# Reading the interface of a minibinder and a Gordonibacter response regulator

The starting design is a helical, 75-residue minibinder that rests its first and third helices and a loop against its target, a Gordonibacter response regulator. The full protein contains a CheY-like receiver domain and a helix-turn-helix DNA-binding domain, though the sequence here may cover just one domain.

Target: MTPAPDAVDARCCALAETCGLTPRECDVLRLLARGRSRLRIGIELGIADDTVKTHVKHLYRKAGVASKQHLLDRLETMPDSLSA

Starting design: MELEKYLDILDKASAGEYKSANEILNEMLELGVPPTAEMAKQLADELKDSNVMDGNEEVARKIAEELLEKFREYD

A model of the two together, with the target as the first chain:
Amino acid sequence: MTPAPDAVDARCCALAETCGLTPRECDVLRLLARGRSRLRIGIELGIADDTVKTHVKHLYRKAGVASKQHLLDRLETMPDSLSA
Amino acid sequence: MELEKYLDILDKASAGEYKSANEILNEMLELGVPPTAEMAKQLADELKDSNVMDGNEEVARKIAEELLEKFREYD
């Protein structure tokens, strides 16, 4: 499956750079941004559900958010590669 | 195999798209995804992890509890 590399991917990259996310945390962020459940994320990345939960917790801490909805709201404020 | 349909339901639950346990059960039955106790547990975990939907954490918890009860009826 080739993701749409447009605005969603650009916003995820911008947030990852801003917050200092690891590559694995960024992979999780991209899948969360597409509305994927933790189970789907684990299957796609080949990692256990507990590992996904740990990545999500670290991701939330680095992004300064307390929930998935807060994360997605913040992500929508990020540049989508068209802002100059 | 029902994996993709199952994941679709989990994705929607994780995104806060369901407002009641009945919505989840109806969609599972329409898609041919058998309700099981294991799926109810996974859905409950996904609902709790999506946390607050505009301050509706209690609603998500209630939906999770109703799922566990309803899926026992399909044993």

On binder helix 1, L3, Y6, L7 and L10 cover a hydrophobic patch formed by target L39 and I43. Binder E4, D8 and D11 form salt bridges with target R40, and S14 hydrogen-bonds to target K68. On helix 3, E46 hydrogen-bonds to the backbone of target R38 and L39, while D49 in the following loop pairs with the charge of target R38.

All structures and effects on binding are a prediction model's presumably reasonable guesses, not measurements. Each mutant is built from and compared with the current lead, the best design so far. Residues belong to the binder unless marked as the target's.

## A15N

A15 on helix 1 only grazes target K68. What does asparagine do here?

The modelled interaction gets stronger, and this mutant becomes the current lead. N15 hydrogen-bonds to target K68 and the backbone of target G35, which probably outweighs the loss of Y6 packing against target L39.

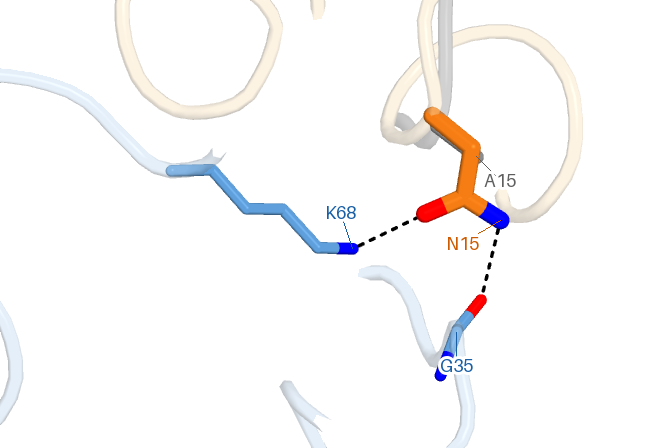
A15N beside target G35 and K68, with the old side chain gray, the new one orange and target residues blue. Dashes in these pictures mark polar contacts in a single prediction; the discussion ignores those that don't recur across predictions.

## L7S

L7 on helix 1 nestles against target L39, R40 and I43. How does serine compare?

Predicted affinity decreases sharply. S7 merely brushes target R40, and is probably too small and polar to cover the hydrophobic patch.

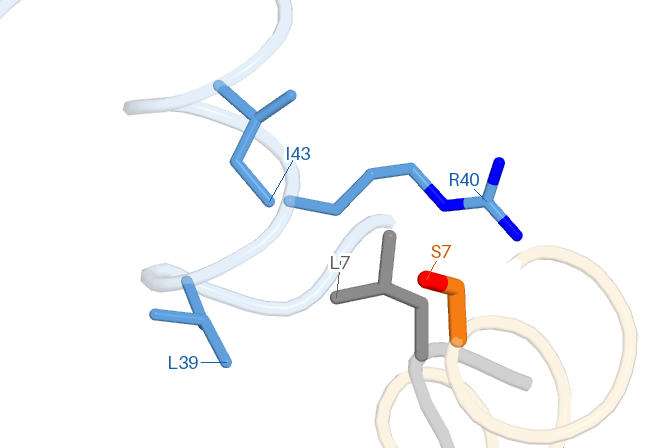
L7S with target L39, R40 and I43.

## L7K+D8E+E46W

L7 covers that patch, D8 pairs with target R40, and E46 hydrogen-bonds to the backbone of target R38. What follows from lysine, glutamate and tryptophan, respectively?

The combination is predicted to be very damaging. No reliable pose emerges, but a charge on the patch and the loss of E46's carboxylate are plausible causes.

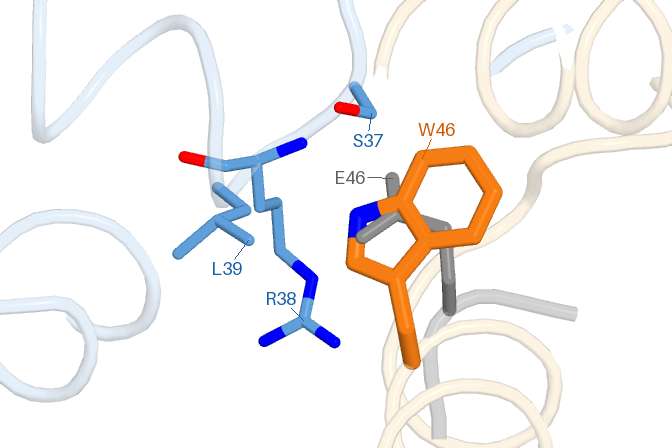
E46W laid onto the earlier design's pose, near target S37, R38 and L39.

## L10A+N51A+K62R

L10 lies against target L39, while loop residue N51 and helix 4 residue K62 have no lasting target contact in the current lead. What happens with two alanines and an arginine?

Predicted affinity increases, and all three substitutions carry forward. A10 lightly touches target S37 and L39, and the others make no stable contact, so the contacts leave the gain unexplained.

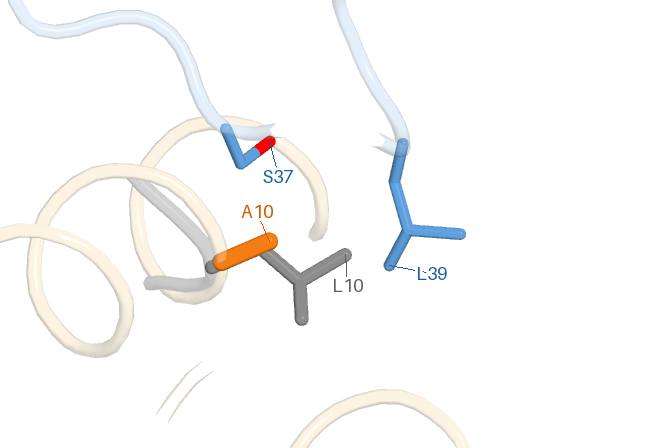
L10A beside target S37 and L39.

## L7I+N15A+Q42K

L7 sits on the patch, N15 bonds to target G35 and K68, and Q42 on helix 3 touches target L39. How do isoleucine, alanine and lysine fare?

They are predicted to destabilize the complex severely, leaving its arrangement uncertain. Alanine cannot make N15's side-chain hydrogen bonds, and isoleucine's branching may fit poorly, but no substitution can be singled out.

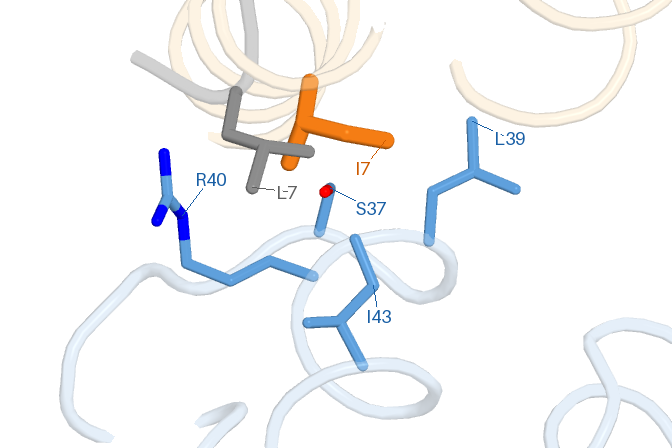
L7I with target S37, L39, R40 and I43.

## E4D+L7D+S50Y

E4 pairs with target R40, L7 covers the patch, and loop residue S50 skims target Q69. What do two aspartates and a tyrosine bring?

The modelled interaction gets much weaker, with no dependable placement. Burying aspartate against target L39 and I43 is a likely cost.

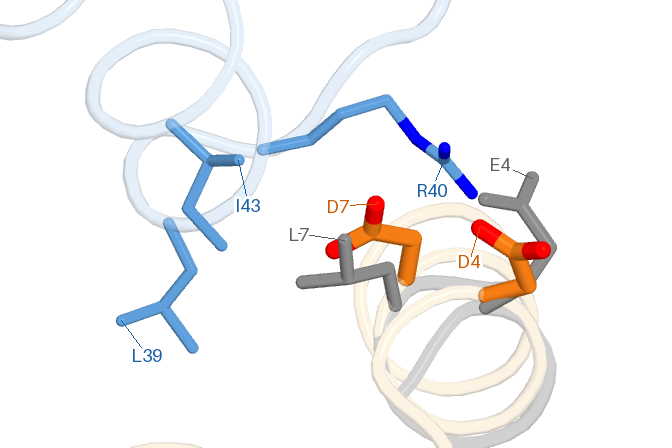
L7D and E4D laid onto the earlier design's pose, near target L39, R40 and I43.

## L7Q+S14Q+E46M

Besides L7 on the patch, S14 bonds to target K68 and E46 to the backbone of target R38 and L39. What if they become two glutamines and a methionine?

This is expected to hurt greatly, and the pose is unresolved. Glutamine probably suits the patch poorly, and methionine cannot reproduce glutamate's hydrogen bonds.

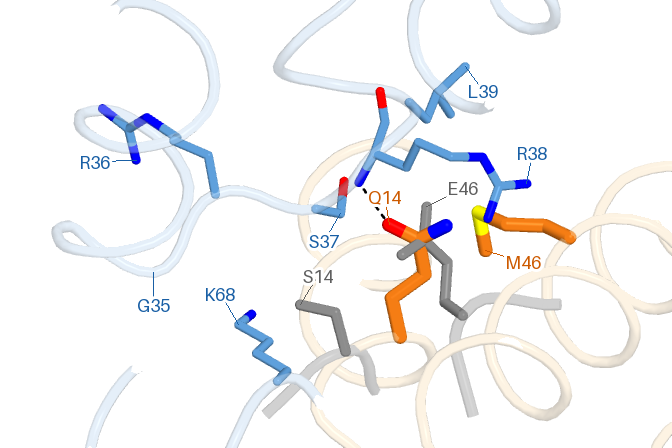
S14Q and E46M with target S37, R38, L39 and K68.

## A10Q+N15T

A10 grazes target S37 and L39, and N15 bonds to target G35 and K68. How do glutamine and threonine compare?

Predicted affinity decreases. Q10 rests on target L39 and T15 on target G35, but N15's hydrogen bonds vanish, as do the contacts of Q42 and E46 with target L39. These losses may outweigh a new salt bridge between E46 and target R38.

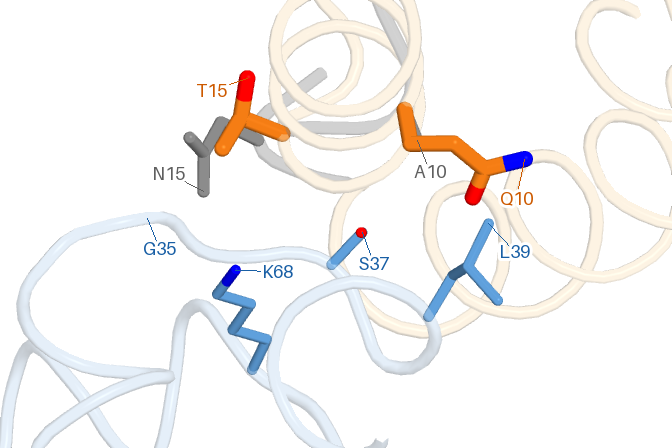
N15T and A10Q with target G35, S37, L39 and K68.

## A40G+M53P

Neither A40 on helix 3 nor M53 in the loop consistently contacts the target. What do glycine and proline do?

The pair is predicted to stabilize the complex and joins the current lead. P53 just reaches target Q69, while the backbones of S14 and D49 gain hydrogen bonds to target K68 and R38, respectively. Proline may stiffen the loop, though its effect cannot be separated from glycine's.

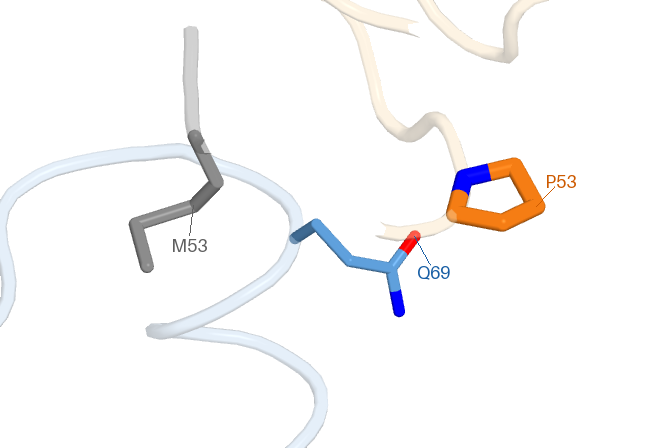
M53P near target Q69, with the old binder laid onto the new pose.

## E4L+D11Q+N15H

E4 and D11 pair with target R40, D11 also bonds to target S37, and N15 bonds to target G35. What comes of leucine, glutamine and histidine?

Predicted affinity falls steeply, and no trustworthy pose remains. Removing two acids around target R40 is a likely contributor.

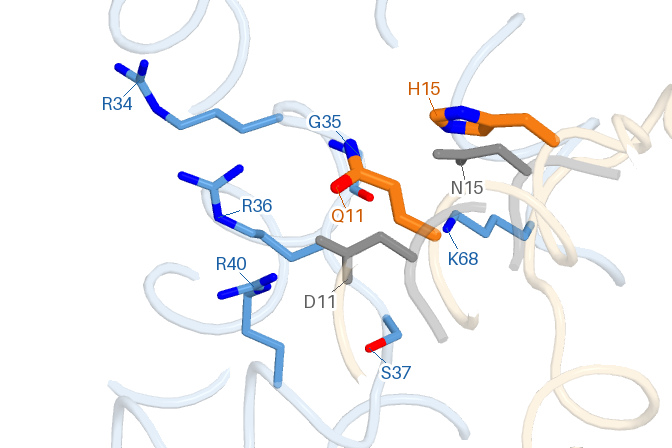
D11Q and N15H laid onto the earlier design's pose, near target G35, R36, S37 and R40.

## E4Q+D8L+A51Q

E4 and D8 pair with target R40, and A51 now leans on target K68. How do glutamine, leucine and another glutamine perform?

They are predicted to be highly damaging. The model cannot place this mutant reliably, but lost charge pairing with target R40 is again a reasonable explanation.

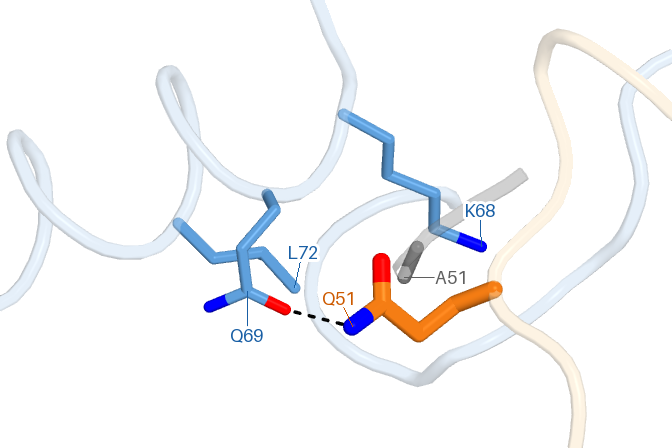
A51Q with target K68, Q69 and L72.

## A10L+N15A+P53M

A10 touches target L39, N15 bonds to target G35, and P53 brushes target Q69. What happens when all three revert to their starting residues?

The modelled interaction gets far weaker. L10 meets target L39 and M53 meets target A66, but A15 only skims target K68, and backbone hydrogen bonds from S14 and D45 disappear. The added bulk apparently cannot replace the lost polar contacts.

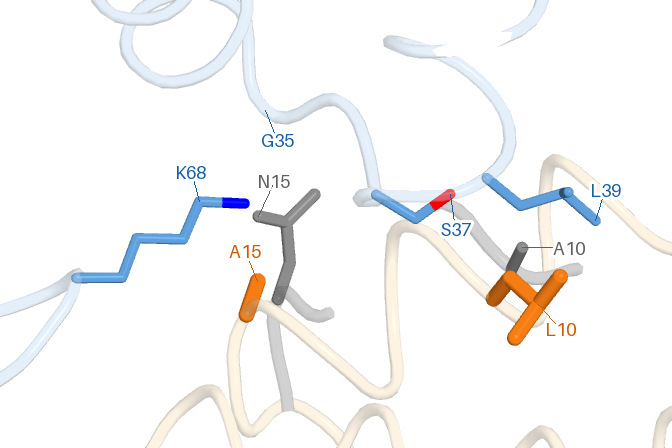
A10L and N15A with target G35, S37, L39 and K68.

## A10H+N15T+E46N

A10 contacts target L39, while N15 and E46 hydrogen-bond to the target backbone. What do histidine, threonine and asparagine change?

A large decrease in predicted affinity follows. The new side chains touch target L39, G35 and R38, respectively, but the hydrogen bonds are gone, suggesting that contact alone is insufficient.

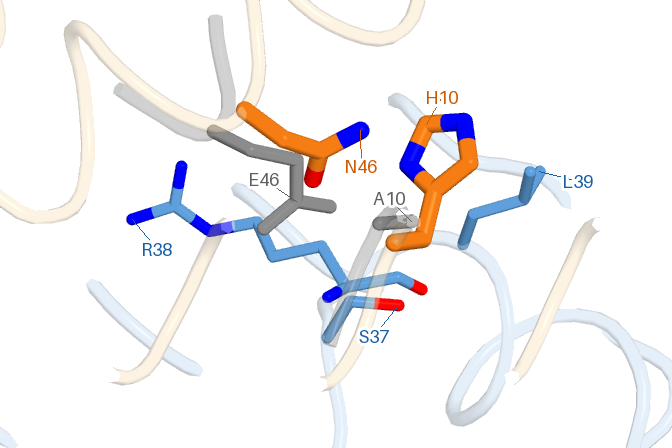
E46N and A10H with target S37, R38 and L39.

## Q42E

Q42 lies against target L39. What does a negative charge do here?

It is predicted to be tolerated, with essentially no change, and the current lead keeps Q42. E42 makes the same contact, probably because the two side chains are so similar in shape.

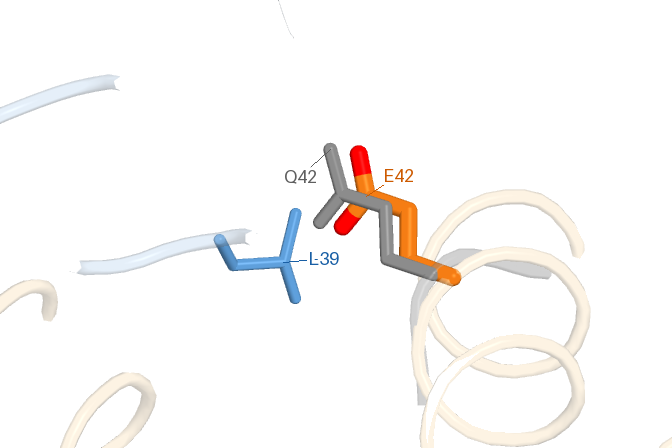
Q42E beside target L39.

## E4D+D11N+E46L

E4 and D11 pair with target R40, and E46 bonds to the backbone of target R38 and L39. How do aspartate, asparagine and leucine fare?

The set is predicted to destabilize the complex greatly, and no clear pose emerges. Losing the carboxylates at positions 11 and 46 plausibly loosens both contacting helices.

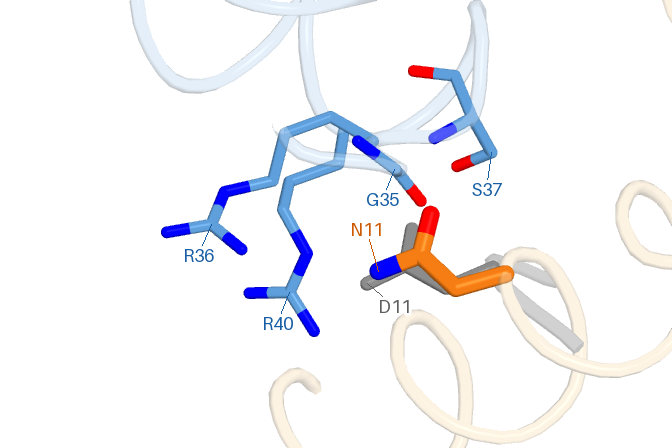
D11N laid onto the earlier design's pose, near target R36, S37 and R40.

## M1S+L25A+D75Q

M1 and D75 at the chain ends and L25 on helix 2 have no persistent target contact. What follows from serine at the start, alanine in the helix and glutamine at the end?

The trio is predicted to be advantageous and enters the current lead. None of the new residues engages the target steadily, so direct contacts offer no explanation.

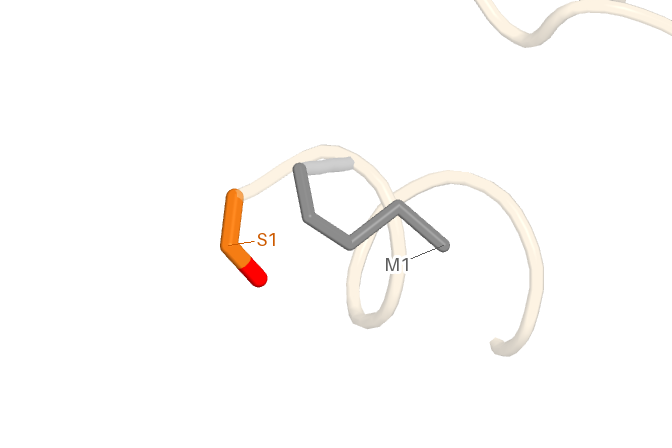
M1S, with the old binder laid onto the new pose and no target residue close enough to draw.

## D49K

D49 forms a salt bridge with target R38 and hydrogen-bonds to target Y60 and the backbone of target K68. What does reversing its charge do?

The substitution is expected to hurt badly. K49 still touches target R38, but loses those bonds and approaches target K53. Repulsion between like charges probably adds to the loss.

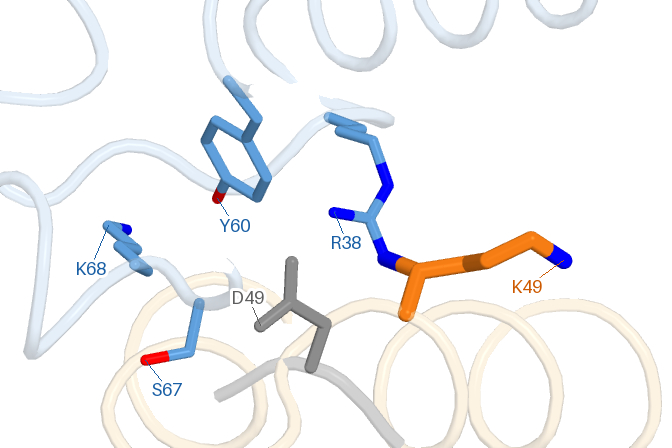
D49K with target R38, Y60, S67 and K68.

## D8Q+A10N+S50W

D8 pairs with target R40, A10 touches target L39, and S50 grazes target K68 and Q69. What do glutamine, asparagine and tryptophan bring?

The modelled interaction gets much weaker. W50 settles against target K68 and Q69, and N10 still meets target L39, but Q8 scarcely reaches target R40 and D49 no longer pairs with target R38. The lost salt bridges may outweigh the added packing.

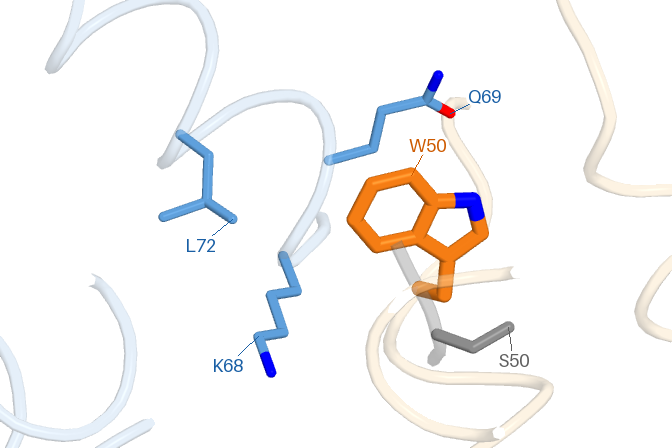
S50W with target K68, Q69 and L72.

## What this target wants from a binder

The best design overall carries M1S+L10A+A15N+L25A+A40G+N51A+M53P+K62R+D75Q. Its modelled interaction is far stronger than the starting design's, and its interface is confidently predicted.

Final design: SELEKYLDIADKASNGEYKSANEIANEMLELGVPPTAEMGKQLADELKDSAVPDGNEEVARRIAEELLEKFREYQ

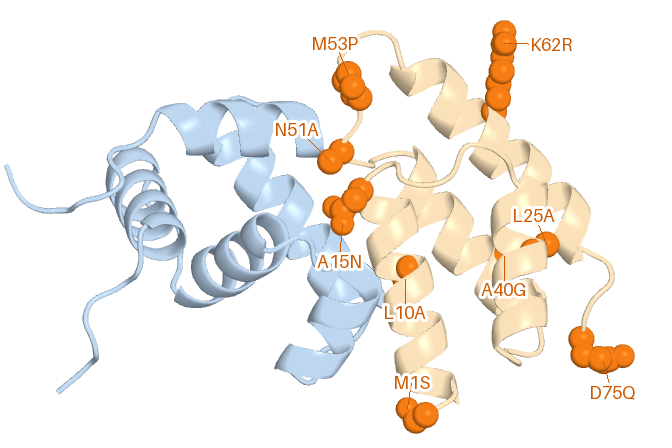
The final complex, with the target pale blue, the binder pale orange and side chains that differ from the start as orange spheres.

The predictions favor a compact hydrophobic contact surrounded by acids and hydrogen bonds. Single substitutions give the clearest support for leucine at position 7 against target L39 and I43, asparagine at 15 reaching the backbone of target G35, and aspartate at 49 beside target R38 and Y60. Position 42 accepts glutamine or glutamate.

Combined substitutions suggest, less directly, keeping E4, D8 and D11 around target R40, and E46 against the backbone of target R38 and L39. Alanine at 10 and proline at 53 accompany predicted gains, though neither is tested alone. The predictions argue against small polar or charged residues at 7, a positive charge at 49, and trading the interface acids for neutral side chains, even when packing is added elsewhere.